# Side-chain swaps in a minibinder against a 2'-5' RNA ligase family protein

The target was a 2'-5' RNA ligase family protein from Sphingomonadales.

Target sequence: MGTAPLLITAELPGDVLAWADTLRRAHYPPERNRLRAHVTLFHALPPSAEGEVRRLLADLAKGPPPEARIGGIMNLGRGTAFDVDSPAMVQLHSIMAERLHGLLTMQDDRRLRLHITVQNKVEPAAARALQTELAQLNERRKFVFRGFGLYAWEEGLWREIAQYPFRG

Starting binder: MLTEKELEKLLDKASSKYEDYLDEIDDWYPDYSSSDFKADMMEQFKGMSKEEIKEILKKNGLEFLLED

This is the structural model for those sequences.
């Protein structure tokens, strides 16, 4: 039985992933850019709940891929993210949060705000400069999520446990 | 049992380590700061011992917040 916190992601389709990773390679300090672009749904679930989480994700992934749209730009202070608008994914997250009631940290029990980080750990001036540049693009592409990802955070690494592609 | 002052000092360290955790999992969220995390923990853990807090955090794999 592991002791590391579990994380759940909403997995991006290949074209959105490539687009966001290109921005990360350009704007995220390279020594800090260790992960591919992602959308986090839960930050620290109990490792003892892995079995329950795996069953929940497998069941919810039987449904159709949730529709989403890239939204506005989020200022992270020392970074930049894109807001993601997906009522269907928010609904799925709500179902998960209800099923996992009593297991959530206070952060994970808060209202979800879907986002894709493309820059972090820079000076605020660099963050503002990128946000100004990205506003000119007005990126609003539509996509569908690929599936759920389940990970454990072990000593600075996301260890992949499972992927749950949407079926419908 | 921890006094409010003792709890605040413990949670100052814990919130700093949680901020590091969020940086390492690359999920910094603008509407949830380290001070929000500290405030949530102060409310959740008031009246508890360090051992009780450790057991609650251990459930979610977050015991490391109290180490070092």
């Amino acid at each position: 039985m592991g002791t590391a916190p579990l994380l759940i992601t909403a997995e991006l389709p290949g074209d959105v992933l490539a687009w966001a990773d290109t921005l990360r390679r350009a704007h995220y300090p390279p020594e800090r850019n260790r992960l591919r672009a992602h959308v986090t749904l839960f930050h620290a679930l109990p490792p003892s709940a892995e079995g329950e989480v795996r069953r929940l994700l497998a069941d919810l992934a039987k449904g159709p891929p949730p529709e989403a749209r890239i939204g506005g730009i989020m200022n992270l202070g020392r970074g930049t993210a894109f807001d993601v608008d997906s009522p269907a994914m928010v609904q799925l997250h709500s179902i998960m949060a209800e099923r996992l009631h009593g297991l959530l940290t206070m952060q994970d029990d808060r209202r979800l705000r879907l986002h894709i980080t493309v820059q972090n750990k820079v000076e605020p001036a660099a963050a503002r400069a990128l946000q100004t540049e990205l506003a000119q693009l007005n990126e609003r592409r539509k996509f569908v999520f690929r599936g759920f990802g389940l990970y454990a955070w072990e000593e600075g690494l996301w260890r992949e446990i499972a992927q749950y592609p949407f079926r419908g | 049992m921890l006094t409010e002052k003792e709890l605040e000092k413990l949670l100052d360290k814990a919130s700093s380590k949680y901020e590091d955790y969020l940086d390492e999992i690359d999920d910094w969220y603008p509407d949830y700061s380290s001070s929000d995390f500290k405030a949530d923990m102060m409310e959740q853990f008031k009246g508890m011992s360090k051992e009780e807090i450790k057991e609650i955090l251990k459930k979610n794999g977050l015991e490391f917040l109290l180490e070092d």

All structures and binding effects described here came from computation rather than measurement.

## L22V, D26S and L62V

Together, L22V, D26S and L62V gave a large predicted loss. Binder D26 had formed a salt bridge with target R24 and hydrogen bonds with Y28 and H38, while binder L62 lay against target P5 and A44. The variant could not be placed reliably, so the cause remained unclear.

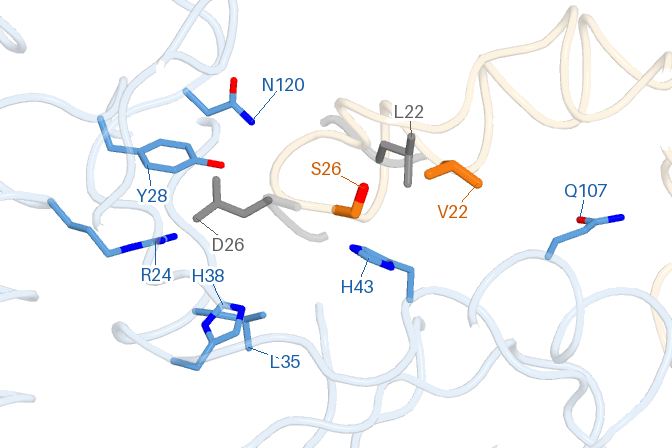
D26S and L22V are shown near target R24, Y28, H38 and H43, with old side chains gray, new ones orange and target residues blue. Each close-up shows one of several predicted models, with close polar atoms joined by dashes; some don't hold up in repeat predictions, and the text doesn't count them.

## E24N and W28G

With E24N and W28G, the modelled interface improved. Binder N24 kept the glutamate's contact with target W153 and added hydrogen bonds to R34 and, through its backbone, W158. Binder W28 had only grazed the target, and with glycine there, neighbouring D27 gained backbone hydrogen bonds to target H115 and T117. Either swap could have been responsible, and the pair became the current lead.

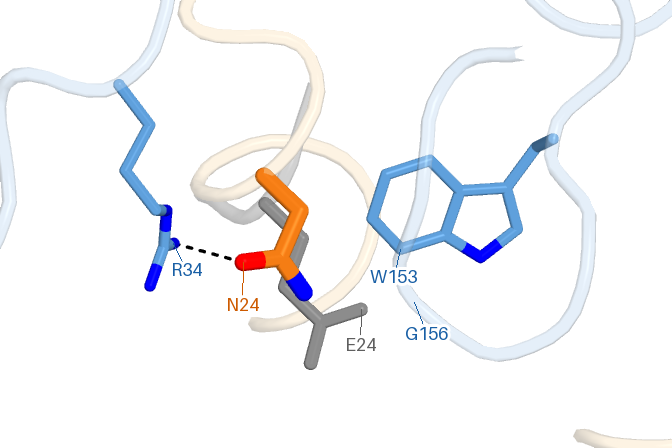
E24N is shown with target R34, W153 and G156.

## D26G

D26G was predicted to bind better and was carried forward. This binder loop position gave up its salt bridge with target R24 and its contact with Y28, and instead made a backbone hydrogen bond to T117. Glycine's conformational freedom may have been worth more here than the charge pair.

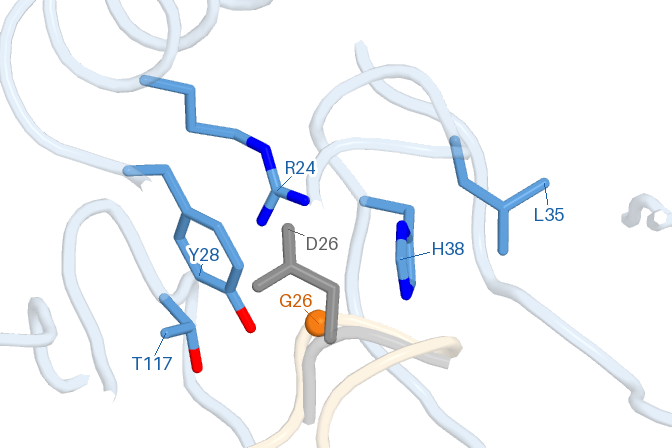
D26G is shown with target R24, Y28 and T117.

## D23S and G26A

The variant with D23S and G26A was much less likely to bind, by the model. In the binder's first helix, S23 replaced a salt bridge to target R32 with a hydrogen bond. Binder A26 bonded through its backbone to target R24 instead of T117. The lost charge, a stiffer loop or both may have mattered.

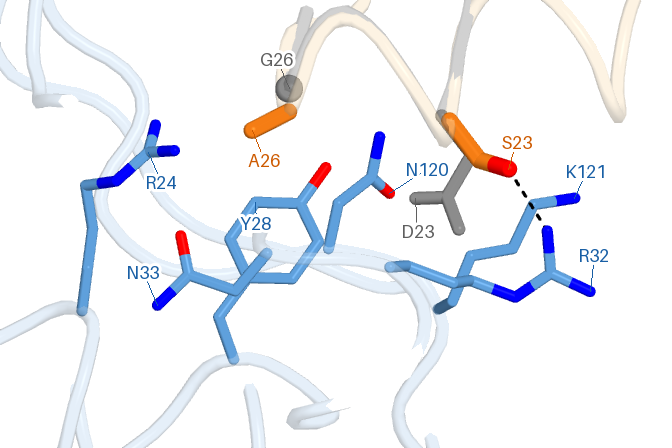
D23S and G26A are shown with target R24, Y28, R32 and K121.

## Y32Q

Y32Q alone caused a large predicted loss. The binder's loop tyrosine had rested against target Q107 and R110, whereas glutamine kept only R110, and binder N24 lost its hydrogen bond to target R34. The broad ring may have helped seat the whole binder.

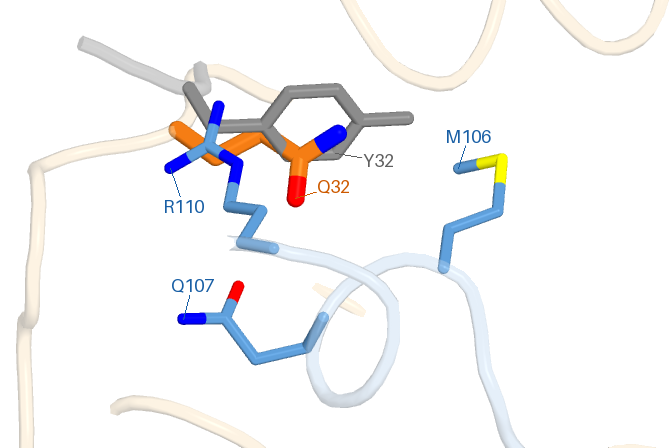
Y32Q is shown near target M106, Q107 and R110, with the old binder overlaid on the new pose.

## N24Y, I25F and N60F

The modelled interface deteriorated with N24Y, I25F and N60F. Binder Y24 lost its hydrogen bonds to target R34 and W158, and F60, in the third helix, lost those to the target backbone at A44 and L103. Binder F25 additionally reached target L35, but the extra nonpolar contact apparently did not compensate.

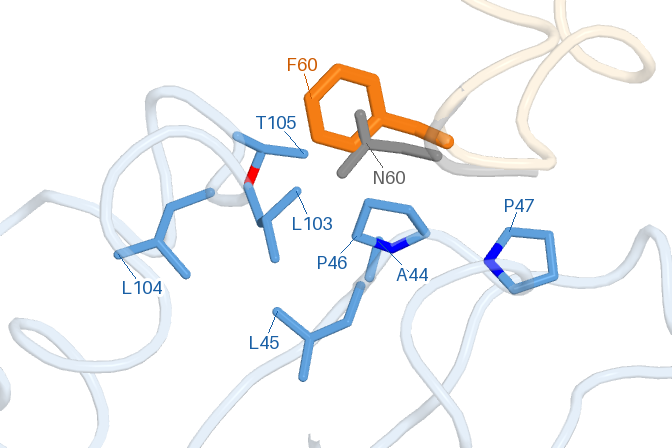
N60F is shown with target A44, P46 and L103 to T105.

## I25T and K59V

I25T with K59V was predicted to bind worse. Binder T25 stayed against target L7 and W158 but lost H43, while V59 settled against target P46. The smaller, more polar threonine probably suited this largely nonpolar site less well, although it was not tested alone.

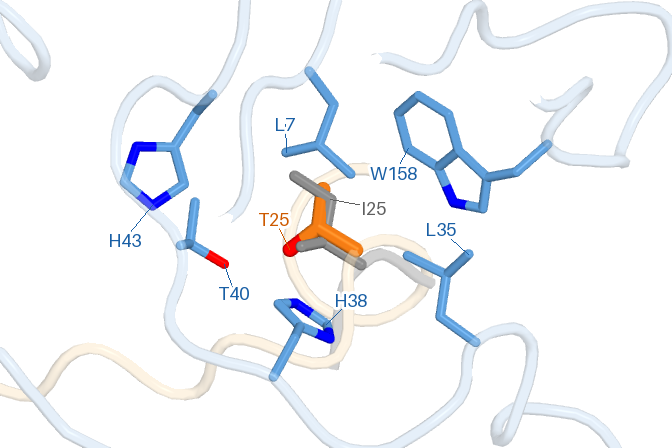
I25T is shown with target L7, H38, H43 and W158.

## Y18V and D36E

Y18V and D36E brought a large predicted loss. In the binder's first helix, Y18 had touched and hydrogen-bonded to target Q107, whereas the short valine made no lasting contact. Binder E36 gained a salt bridge with target R111, which seemingly could not make up the difference.

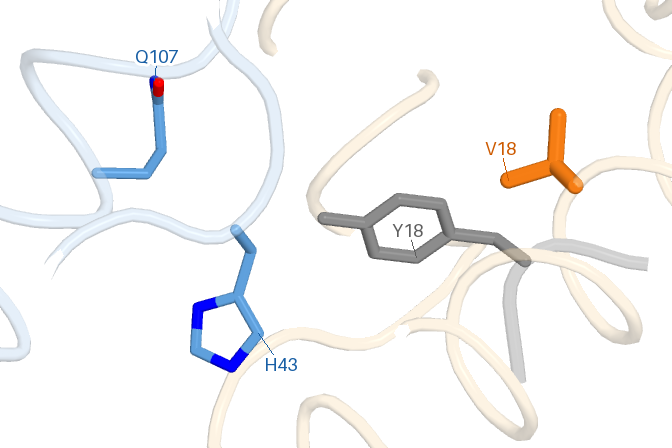
Y18V is shown with target H43 and Q107.

## G26S

G26S made binding less likely, by the model. The binder's serine hydrogen-bonded to target Y28 and touched L35, but the backbone bond to T117 disappeared. Aspartate, alanine and serine had now all appeared in designs that fell below their glycine counterparts, suggesting that this loop position was best without a side chain.

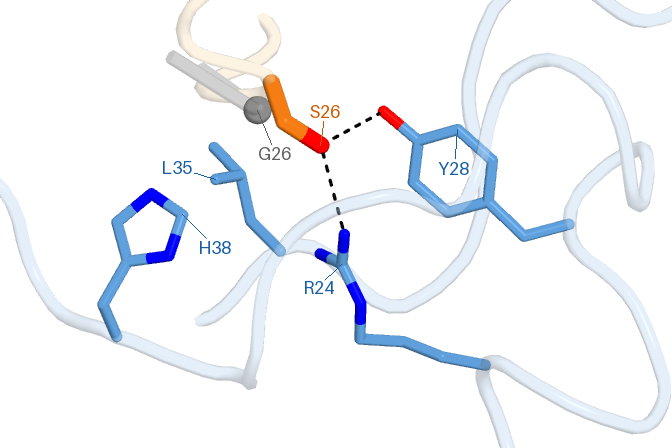
G26S is shown with target R24, Y28, L35 and H38.

## Y29F

Y29F left predicted binding about the same and was not kept. Binder residue 29 lost its contact with target H115, while nearby D27 regained backbone hydrogen bonds to target H115 and T117. The tyrosine hydroxyl appeared dispensable.

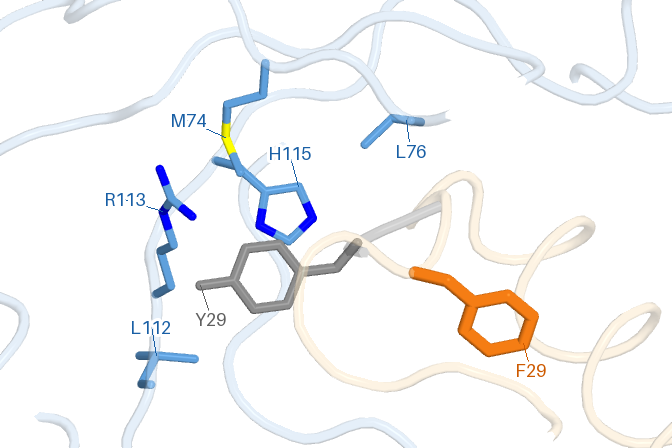
Y29F is shown with target M74, L76 and H115.

## Y32L and K59E

With Y32L and K59E, the modelled interface deteriorated sharply. Binder L32 held neither target Q107 nor R110, and binder Y18 lost its hydrogen bond to Q107. Binder E59 remained peripheral, like the lysine before it. Given the Y32Q result, removal of the ring was the likelier cause.

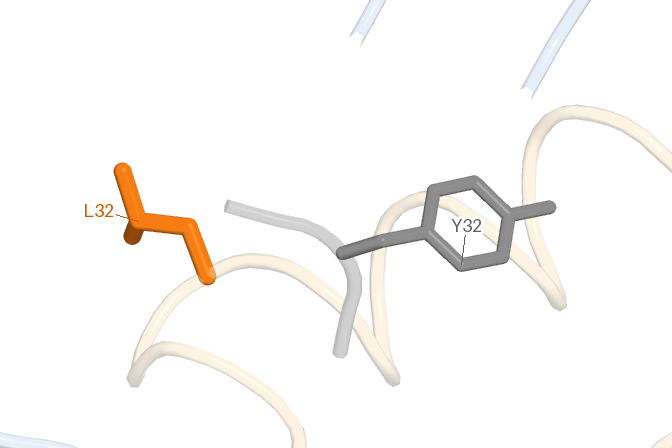
Y32L is shown with the old binder overlaid on the new pose and no target residue near enough to draw.

## Y21M, D23N and P30Q

The combination of Y21M, D23N and P30Q was predicted to bind far worse. Binder M21 kept target W153 and W158 but lost P5 and the hydrogen bond to the H43 backbone. Neutral N23 gave up the salt bridge to target R32, and Q30 no longer reached target M74. These effects could not be separated.

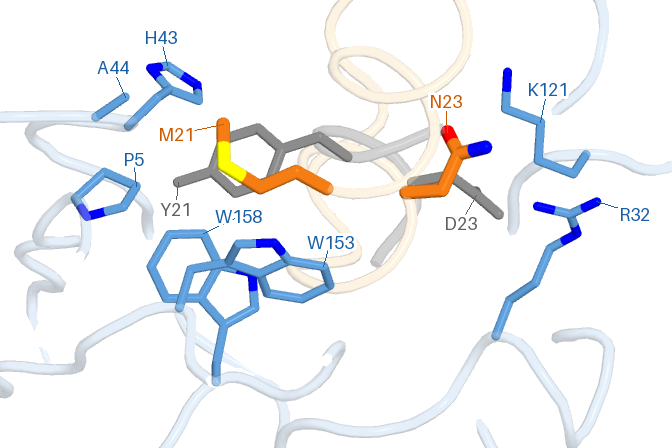
Y21M and D23N are shown with target P5, R32, H43, K121, W153 and W158.

## Y32V

Y32V produced a large predicted loss. The binder's valine still touched target Q107 and R110 and added M106, so local contacts did not explain the result. As with glutamine and leucine here, binder N24 lost its hydrogen bond to target R34, hinting that the tyrosine supported the overall pose.

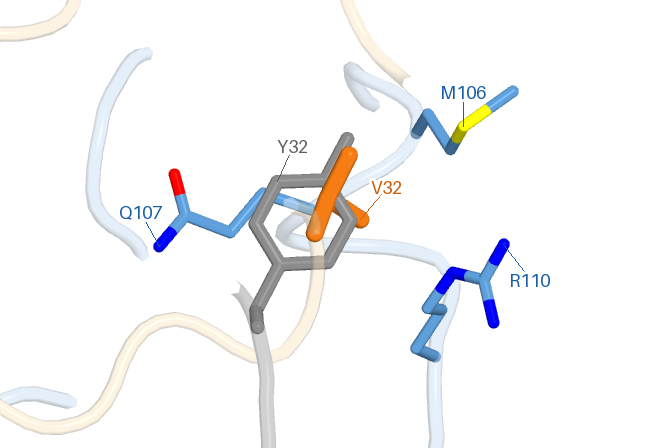
Y32V is shown with target M106, Q107 and R110.

## Y29N, K59D and N60Q

Y29N, K59D and N60Q left the modelled interface about as good as the current lead's, and were not adopted. Binder N29 only brushed target H115, D59 stayed peripheral, and Q60 lost the hydrogen bonds to the target backbone at A44 and L103. Those contacts seemed not to be essential.

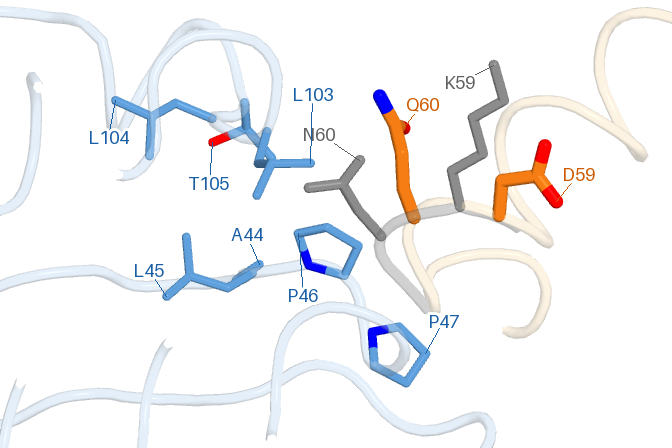
N60Q and K59D are shown with target A44, P46, P47 and L103.

## Y29N, F37W and K59D

Y29N, F37W and K59D gave a predicted gain and became the current lead. None of the new side chains made steady contact with the target, but binder D27 gained hydrogen bonds to target T40 and H115. W37, in the binder's second helix, may have acted indirectly through the fold. It was not isolated, however, because the preceding variant also differed at position 60.

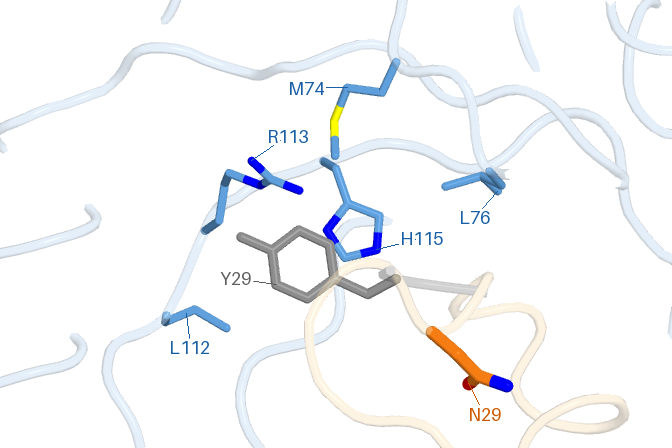
Y29N is shown with target M74, L76 and H115.

## N24Q and D27R

N24Q with D27R was far less likely to bind, by the model. Binder D27 had hydrogen-bonded to target T40, H43, H115 and T117. Arginine kept a backbone bond to H43 but reached toward L76, probably being too long and wrongly charged for the site. Binder Q24 also lost target R34 and W158.

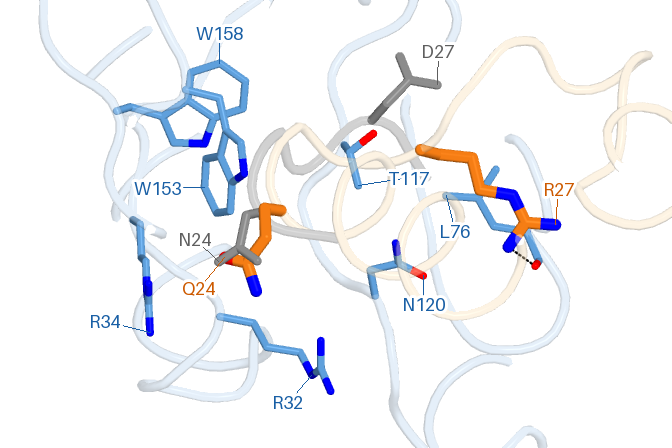
D27R and N24Q are shown with target R34, L76, T117, W153 and W158.

## Y21F, N24K and N60Q

Y21F, N24K and N60Q together were predicted to bind worse. Binder F21 preserved the ring contacts but had no hydroxyl to bond to the target's H43 backbone. K24 replaced a hydrogen bond to target R34 with a nearby positive charge, which was probably repulsive. Position 60 stayed marginal.

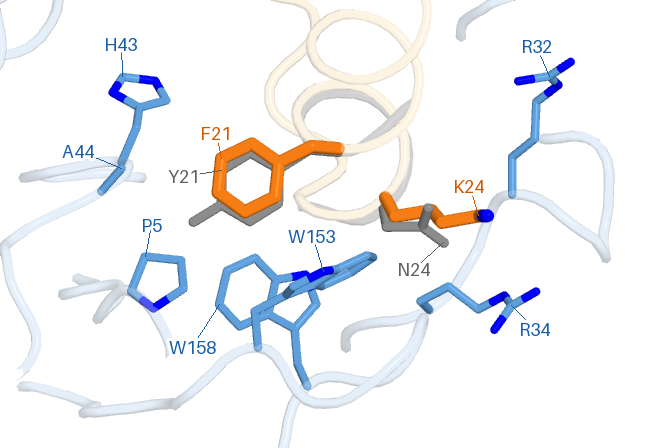
N24K and Y21F are shown with target P5, R34, H43, W153 and W158.

## E19D, N24D and L62I

The modelled interface deteriorated greatly with E19D, N24D and L62I. The shorter binder D19 lost a salt bridge to target K121, and D24 paired with target R32, abandoning R34, W153 and W158. Binder I62 kept its contact with target P5, so the first-helix swaps were the likelier causes.

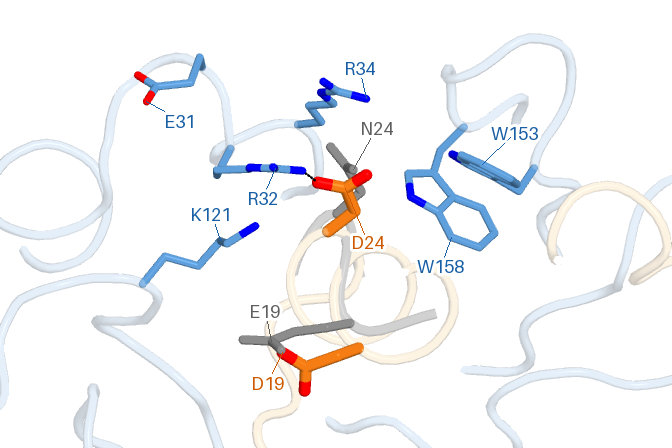
N24D and E19D are shown with target R32, R34, K121, W153 and W158.

## The final design

The best design carried E24N, D26G, W28G, Y29N, F37W and K59D. It was predicted to bind far better than the starting binder, and its interface was modelled with confidence.

Final binder: MLTEKELEKLLDKASSKYEDYLDNIGDGNPDYSSSDWKADMMEQFKGMSKEEIKEILKDNGLEFLLED

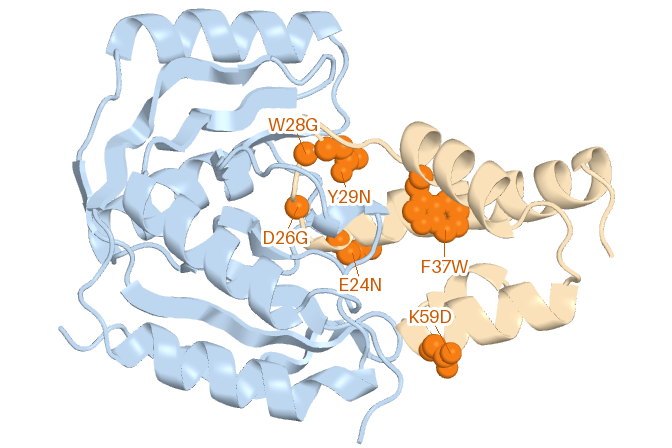
The whole final complex is shown with the target pale blue, the binder pale orange and side chains that differ from the start as orange spheres.

## What the predictions favored

The binder's first helix and the following loop carried most of the modelled interface. Single swaps gave the clearest evidence, favoring glycine at binder position 26 and tyrosine at 32, against target Q107 and R110.

Combined swaps suggested further preferences. The predictions favored tyrosine at binder 18 for target Q107, and at 21 for P5, W153, W158 and the H43 backbone. They favored asparagine at 24 beside target R34, isoleucine at 25 against L7, H43 and W158, and aspartate at 27 among T40, H43 and H115. Acidic binder residues 19, 20 and 23 complemented target R32 and K121, while positions 29, 59 and 60 appeared more tolerant.

By the model, the changes to avoid were adding a side chain at binder 26, removing the ring at 32 and, less certainly, neutralizing 23, placing a charge at 24 or making 27 basic. New contacts alone did not ensure a predicted gain.